Edits to a nanobody modeled against a bacterial peptidyl-prolyl cis-trans isomerase

A tryptophan, set among other aromatic and aliphatic side chains, marked the site studied on the target, a bacterial peptidyl-prolyl cis-trans isomerase. The binder was a 122-residue nanobody. All structures, and all judgments of whether an edit strengthened, weakened or preserved binding, were computed rather than measured.

Target sequence: MKYTVLKEGIGTDIKAGDQASVHYIGWLKDNGNLFDSSRQRGNPFVFPVGAGRVIRGWDIGVDMMKVGGHWIFILPPELAYGQRGAGGDIPPGATLVFDVEVLGIQ

Starting nanobody: QVQLVESGGGLVQPGGSLRLSCAASGFTISDRIMGWYRQAPGKQRELVARFKHGISANYADSVKGRFTISGDNAKNTVYLQMNSLKPEDTAVYYCNADPIPPVMYDEDNNYWGQGTQVTVSS

Predicted starting complex, target first:
């Protein structure tokens, strides 16, 4: 997994069990096709960190962040949806890129 | 508990129109990728339309320009407007709800309705 820190943030460290509130944009690395954006949907995405509710790269990556942080993650398929992919949007073996901003803890 | 209930199917003449509804409960449609699929007798189920609220709608080539998927967040309901219907559109139509990435994708959080029959014949 690769990541770039755009903004470290000065707020609380995120930890397992936190209900993190984020905005994110996701796209396929190979062709740049956007598959989702919480910003376009108009609502932050809230999830329990470290609970396996999201792909493994998210549970690892967001756990490294602070509130106010803004990072870009490049997730290989083994930290994303693997060789199975996900529905009609994520092909098998896809590397995913996520722009993630932590807005708070709920 | 999650439930998808389709309605609006029926018998219609070629060139006619129908509007299918999919009422969702147990989740908010804007948190999912909503879709319509269809299955004719003896055929595999095929995608008709997919809808990501606030982002995009995608259609099978066979229905482009004739069918429109839409959603009503206040009623938690997804629609399929079907115009210029052809006998080839005869099928059972199913509503589907898939999780949005980065949510884990598995068989237990991918939801299907029971289906509604659409028959297009003279």
């Amino acid at each position: 997994m690769k990541y770039t820190v755009l903004k470290e943030g000065i707020g609380t460290d995120i930890k397992a069990g936190d209900q993190a509130s984020v905005h994110y944009i996701g796209w396929l690395k190979d062709n740049g096709n956007l598959f989702d954006s919480s910003r376009q949907r108009g609502n932050p995405f809230v999830f329990p960190v470290g609970a396996g509710r999201v792909i493994r790269g998210w549970d690892i990556g967001v756990d490294m962040m602070k509130v106010g942080g803004h990072w870009i993650f490049i997730l290989p398929p083994e930290l994303a949806y693997g060789q199975r992919g996900a529905g009609g949007d994520i092909p098998p073996g896809a590397t995913l890129v996520f722009d993630v901003e932590v807005l708070g803890i709920q | 508990q999650v439930q998808l209930v389709e309605s609006g199917g029926g018998l219609v003449q070629p060139g006619g129109s129908l509007r299918l509804s999919c009422a969702a409960s147990g989740f908010t449609i804007s948190d999912r990728i909503m879709g319509w699929y269809r299955q004719a007798p003896g055929k595999q189920r095929e995608l008709v339309a997919r809808f990501k609220h606030g982002i995009s709608a995608n259609y099978a080539d066979s229905v482009k320009g004739r069918f429109t998927i839409s959603g009503d967040n206040a009623k938690n309901t997804v629609y399929l407007q079907m115009n210029s219907l052809k006998p080839e559109d005869t099928a059972v139509y199913y509503c589907n709800a898939d999780p949005i990435p980065p949510v884990m994708y598995d068989e237990d959080n991918n939801y299907w309705g029971q289906g509604t029959q659409v028959t297009v014949s003279s």

Numbering ran sequentially along each chain, without an antibody scheme. The binder's CDR3 lay in the pocket around target Trp58, and its CDR2 met the rim. Every edit was made in the binder, and each variant was built on and compared with the best design so far, called the reference.

The first variant, Tyr105Gly, removed a CDR3 ring that had rested against target Tyr81, Ala86 and Gly87. It produced looser predicted binding than the reference. No reliable pose emerged, but glycine probably both uncovered that surface and made the loop more flexible.

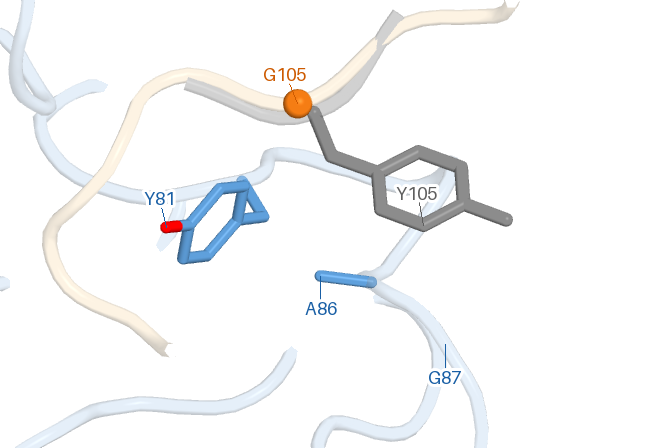
Tyr105Gly beside target Tyr81, Ala86 and Gly87, with the old side chain in gray, the new one in orange and target residues in blue. Dashes in these pictures mark polar contacts in a single prediction; the description keeps to bonds found in a majority of the models.

Ser30Leu + Pro102Ser + Glu107Asn changed a CDR1 serine that grazed target Arg41, a CDR3 glutamate without steady contact, and the CDR3 proline enclosed by target Tyr24, Phe45, Val54, Ile55, Trp58 and Phe98. Predicted affinity went sharply down. The complex could not be modeled confidently. A polar serine in a hydrophobic pocket was a plausible cause, though this variant did not isolate it.

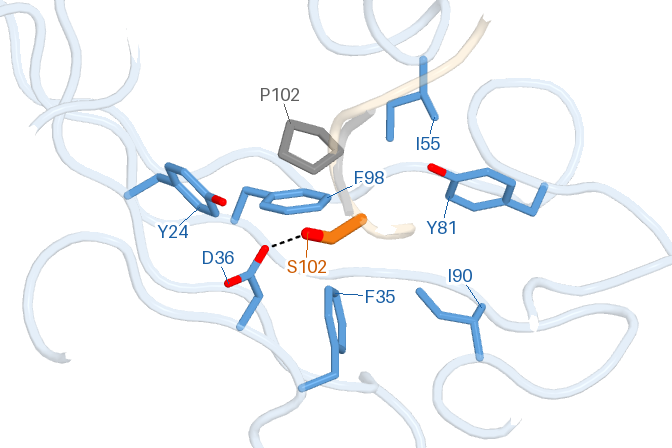
Pro102Ser with target Tyr24, Phe35, Ile55, Tyr81 and Phe98.

Gly54Arg added a long, charged side chain where CDR2 had only brushed target Gln40. The edit left the modeled complex about as stable as before. The arginine merely skimmed target Gln40 and Arg41, apparently finding no useful partner.

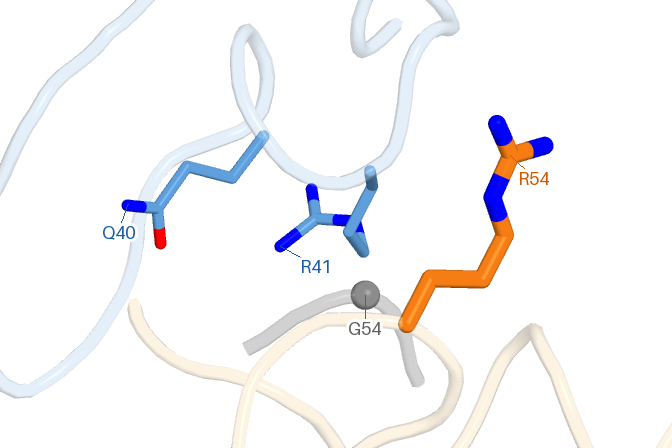
Gly54Arg near target Gln40 and Arg41.

Ile33Thr altered a CDR1 residue in marginal contact with target Asp89. The variant's predicted grip was tighter, and it became the reference. Contact remained marginal and did not explain the gain, although a small polar residue might suit the neighboring carboxylate better.

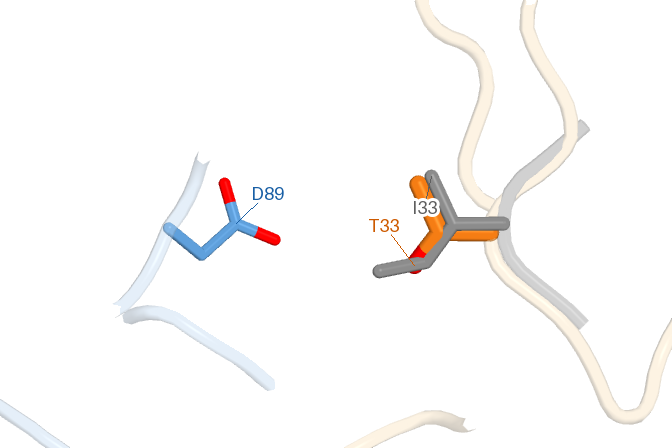
Ile33Thr near target Asp89.

Thr33Leu + Asp98Ser + Tyr105Ile replaced that threonine, a CDR3 aspartate grazing target Gly87 and Gly88, and the ring lying on target Tyr81. In the model, the combination appeared to impair binding severely. No dependable pose was found. Losing the ring and restoring hydrophobic bulk near target Asp89 could both have contributed.

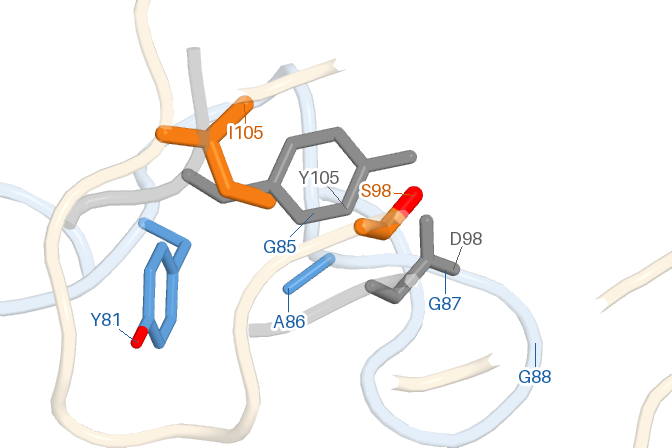
Tyr105Ile and Asp98Ser with target Tyr81, Ala86, Gly87 and Gly88.

Asp98Leu removed the charge from the aspartate at the edge of target Gly87 and Gly88. It produced predicted binding roughly equivalent to the reference and was not kept. The leucine only brushed target Gly87, suggesting that this position contributed little.

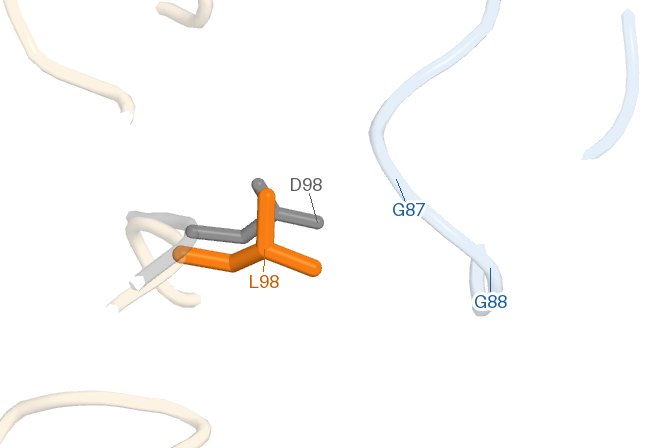
Asp98Leu beside target Gly87 and Gly88.

Gly54Asn + Ala57Thr + Val103Trp changed the glycine near target Gln40, a CDR2 alanine without steady contact, and a CDR3 valine that lay against target Phe45 and hydrogen-bonded through its backbone to target Tyr81. Predicted affinity went sharply up, and this variant became the reference. The tryptophan kept those contacts and spread onto target Phe47, Pro48, Arg53 and Val54. Binder Asn54 made only light contact, and Thr57 nothing steady. Elsewhere, the backbones of binder Ser30 and Arg32 gained hydrogen bonds to target Arg41, and binder Ile100 reached target Phe45. The indole's coverage of a largely hydrophobic patch was the likeliest explanation, but no edit was isolated.

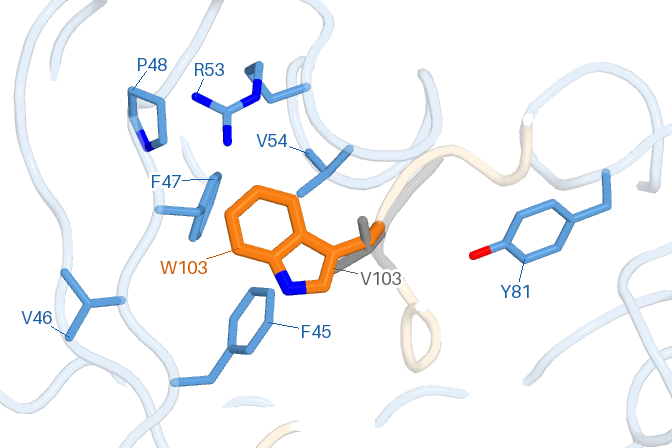
Val103Trp with target Phe45, Phe47, Pro48, Arg53 and Val54.

Tyr105Trp enlarged the ring on target Tyr81, Ala86 and Gly87. The computed stability of the complex was essentially unchanged, and tyrosine was retained. Tryptophan covered the same residues, while binder Asn54 gained a hydrogen bond to the backbone of target Gln40. Either ring apparently supplied the flat surface that glycine had lacked.

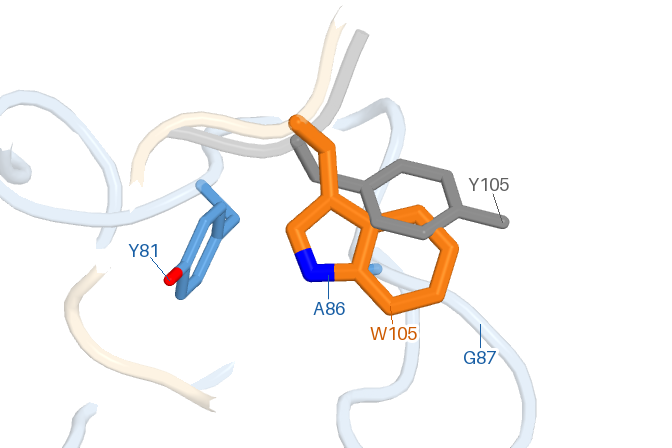
Tyr105Trp against target Tyr81, Ala86 and Gly87.

Arg32Lys + Asn54Phe + Pro102Phe replaced the arginine whose backbone bonded to target Arg41, the asparagine skimming target Gln40 and Arg41, and the proline in the pocket. The variant's predicted grip was far looser. Its placement was uncertain. Phenylalanine may have overfilled the pocket, though the other edits could have shared responsibility.

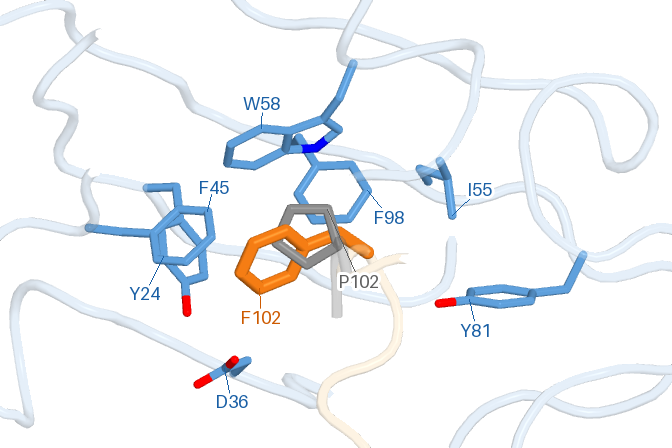
Pro102Phe with target Tyr24, Phe45, Ile55, Trp58 and Phe98.

Pro102Leu changed only the proline, which had both packed against target Trp58 and its neighbors and formed backbone hydrogen bonds with target Ile55 and Tyr81. Modeling indicated greatly impaired binding. No credible pose resulted, which suggested that hydrophobicity alone did not satisfy this pocket.

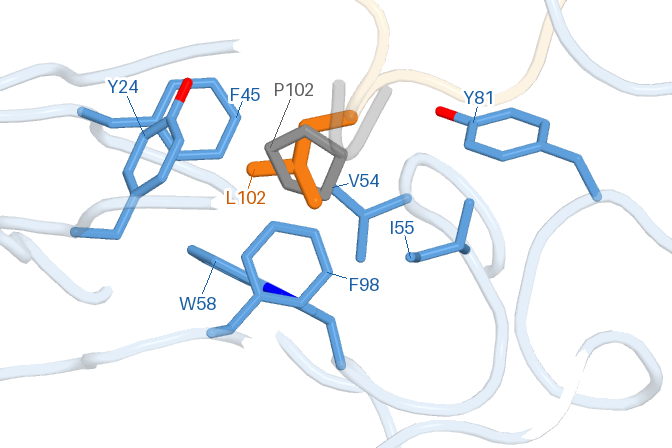
Pro102Leu with target Tyr24, Phe45, Val54, Trp58 and Phe98.

Pro102Ala put a small side chain in the same enclosed position. It produced much looser predicted binding, again without a trustworthy pose. Since smaller and larger residues both fared poorly, the pocket probably depended on proline's ring shape and constrained backbone, as would suit an enzyme acting on prolyl bonds.

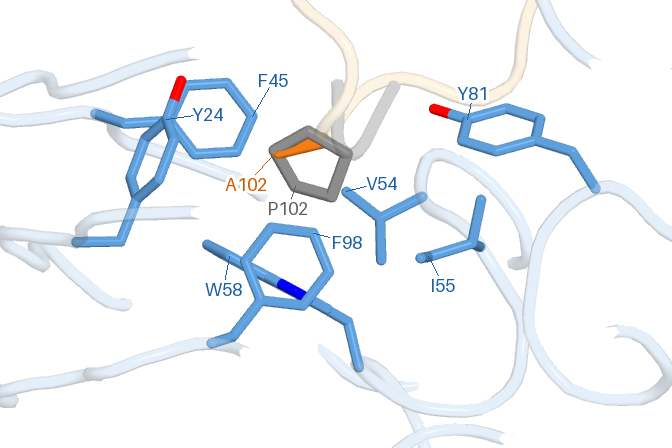
Pro102Ala with target Tyr24, Phe45, Val54, Trp58 and Phe98.

Asp31Asn + Lys52Arg + His53Tyr + Ile100Pro centered on target Arg41, which binder Asp31 grazed and His53 packed against. Binder Ile100 lay on target Asp36, Arg41 and Phe45, while Lys52 bonded to the backbone of target Phe35 and formed a salt bridge with target Asp89. Predicted affinity fell steeply. Binder Asn31 gained a hydrogen bond to target Arg41, and Arg52 added a salt bridge to target Asp36, but Tyr53 and Pro100 made only faint contact. The CDR1 backbone bonds to target Arg41 disappeared, as did binder Arg50's salt bridge to target Asp89. These losses may have outweighed the new polar contacts.

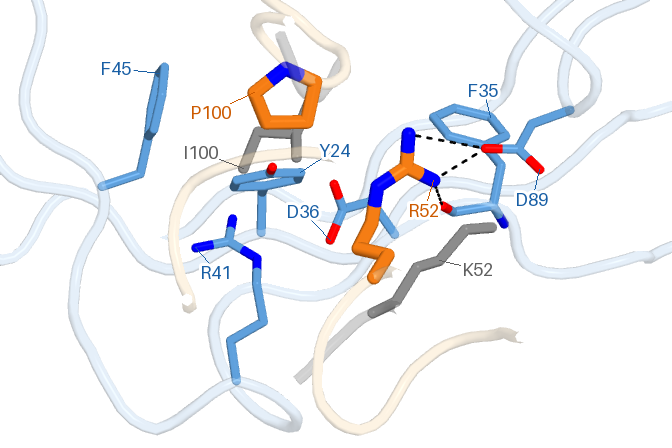
Lys52Arg and Ile100Pro with target Phe35, Asp36, Arg41, Phe45 and Asp89.

Asn54Gln lengthened the amide side chain bordering target Gln40 and Arg41. The edit destabilized the modeled complex. Direct contact stayed light and binder Lys52 gained a salt bridge to target Asp36, but binder Arg32 lost its bond to target Arg41, binder Ile55 left target Asp36, and binder Ile100 left target Phe45. The effect seemed indirect, perhaps a shift in how the loops sat.

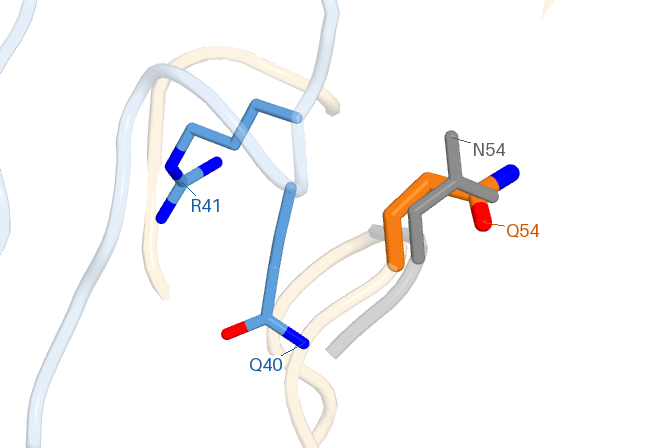
Asn54Gln near target Gln40 and Arg41.

Asp31Tyr + Arg32Asp + Arg50Asn + Pro102Ile altered the CDR1 pair beside target Arg41, the CDR2 arginine paired with target Asp89, and the pocket proline. The predicted grip was much looser. Binder Tyr31 found target Pro44, Phe45 and Val46, but Asp32 and Asn50 had no steady partners. Binder Lys52 swapped its usual bonds for a salt bridge to target Asp36, close to the like charge of target Arg41. Isoleucine occupied the pocket but lost packing on target Ile55 and the bond to target Tyr81. Disruption of both pocket and rim was a likely cause.

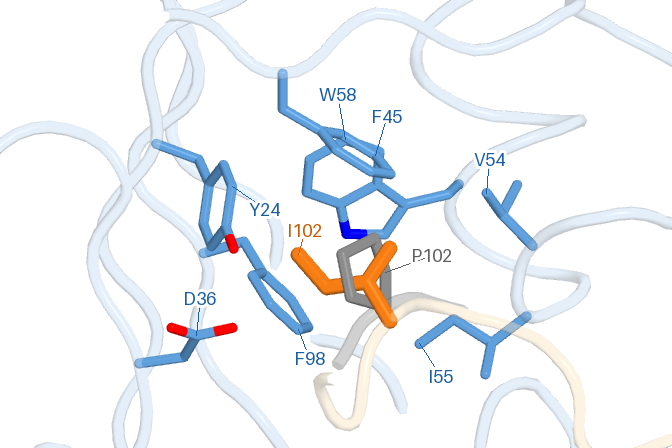
Pro102Ile with target Tyr24, Phe45, Val54, Ile55, Trp58 and Phe98.

Asp31Asn + His53Ile + Met104Ile changed the aspartate and histidine next to target Arg41, and a CDR3 methionine that packed on target Arg53, Val54 and Ile55. Together they appeared to impair binding in the model. Binder Ile104 kept a backbone hydrogen bond to target Arg53 but no longer reached target Ile55. Binder Asn31 and Ile53 only grazed target Arg41, and the CDR1 backbone bonds to it were lost. A weaker hold on that arginine may have contributed.

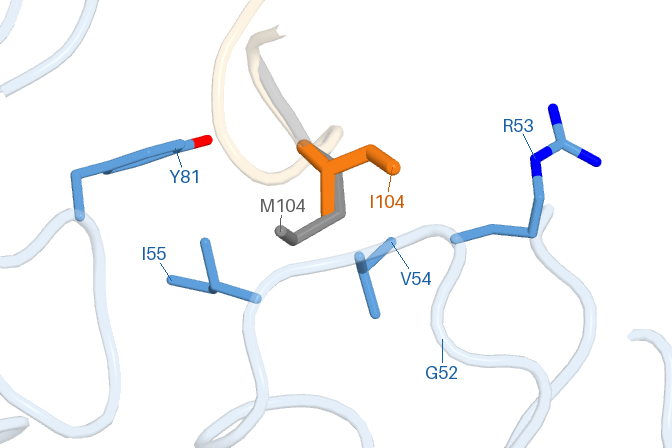
Met104Ile with target Arg53, Val54 and Ile55.

Lys52Arg + Ile55Tyr + Met104Gly + Tyr105Thr replaced the lysine bonded to target Phe35 and Asp89, the CDR2 isoleucine lying on target Asp36, Ser37, Gln40 and Arg41, and the CDR3 side chains covering target Val54 and Tyr81. This produced far looser predicted binding. Binder Tyr55 hydrogen-bonded to target Gln40, while Arg52 paired with target Asp36 and Asp89 but lost the bond to target Phe35 and approached the positive Arg41. Binder Gly104 kept only its backbone bond, and Thr105 left the tyrosine's patch. The lost CDR3 packing was probably costly.

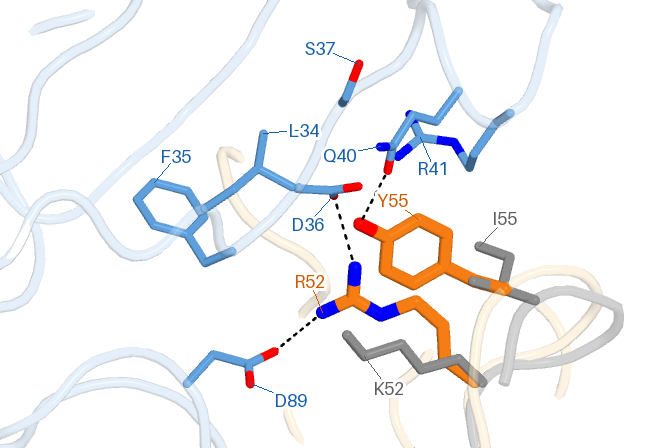
Ile55Tyr and Lys52Arg with target Phe35, Asp36, Gln40, Arg41 and Asp89, the old binder laid onto the new pose.

Asp31Glu + Thr33Ser + Pro101Asn + Tyr105Arg changed lightly engaged CDR1 residues near target Arg41, the ring on target Tyr81, and a proline that packed on target Phe35, Tyr81 and Ile90 with a backbone bond to target Tyr24. Predicted affinity dropped sharply. No pose was well supported. Polar replacements for both CDR3 rings plausibly removed packing and rigidity, though neither was isolated.

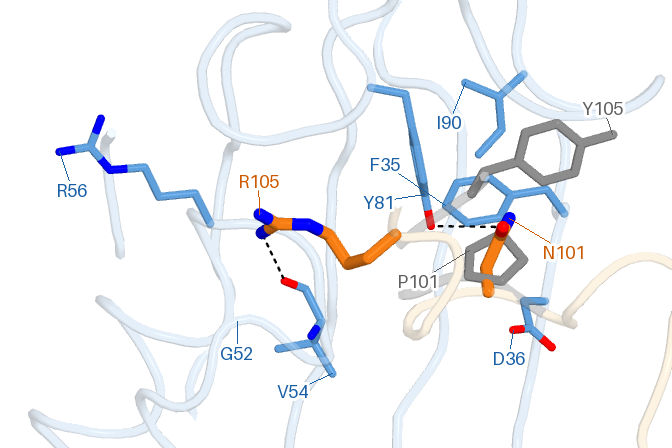
Pro101Asn and Tyr105Arg with target Phe35, Val54, Tyr81 and Ile90.

Arg50Ile + His53Tyr + Asp98Ala + Met104Ile replaced the arginine paired with target Asp89, the histidine on target Arg41, an aspartate now without steady contact, and the methionine on target Arg53, Val54 and Ile55. The combination stabilized the modeled complex and became the reference. Binder Ile50 packed on target Gly88, while binder Thr33 gained a hydrogen bond to target Asp89 and Pro101 packed against it. Binder Tyr53 made faint contact, Ala98 nothing steady, and Ile104 held target Arg53 and Val54. Binder Arg32 lost its bond to target Arg41, but Ser30 kept its own. A better fit around target Gly88 and Asp89 may have outweighed the lost salt bridge. His53Tyr and Met104Ile had also appeared in poorer variants, so their individual effects remained unresolved.

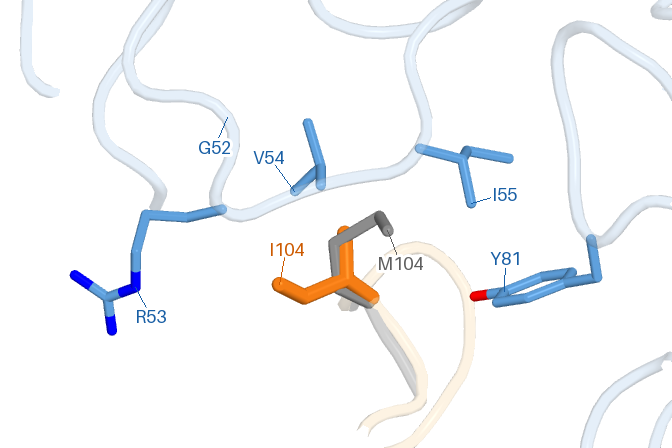
Met104Ile with target Gly52, Arg53, Val54 and Ile55.

This last variant was the best overall, with a confidently modeled interface and far stronger predicted binding than the starting nanobody. It carried Ile33Thr + Arg50Ile + His53Tyr + Gly54Asn + Ala57Thr + Asp98Ala + Val103Trp + Met104Ile.

Final sequence: QVQLVESGGGLVQPGGSLRLSCAASGFTISDRTMGWYRQAPGKQRELVAIFKYNISTNYADSVKGRFTISGDNAKNTVYLQMNSLKPEDTAVYYCNAAPIPPWIYDEDNNYWGQGTQVTVSS

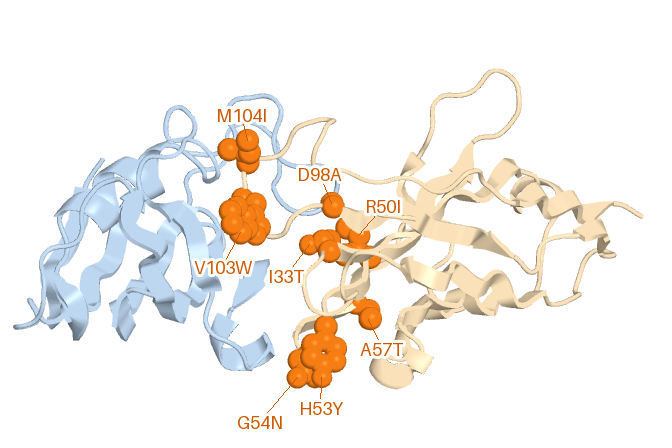
The whole final complex, with the target in pale blue, the binder in pale orange and side chains differing from the start as orange spheres.

The predictions favored a binder anchored by CDR3, with Pro102 in the pocket around target Trp58 and Pro101 against target Phe35, Tyr81 and Ile90. They favored an aromatic ring at binder position 105 and, on evidence from combined edits, tryptophan at 103 over target Phe45 and Phe47, flanked by hydrophobic residues at 100 and 104. At the rim, the best design placed binder Thr33 and Lys52 at target Asp89, Ile50 on target Gly88, and both Ile55 and the CDR1 backbone against target Arg41. Asparagine was preferred to glutamine at binder position 54, whereas 98 was tolerant. The predictions argued against replacing Pro102, removing the ring at 105, or trading close packing for extra salt bridges to target Asp36.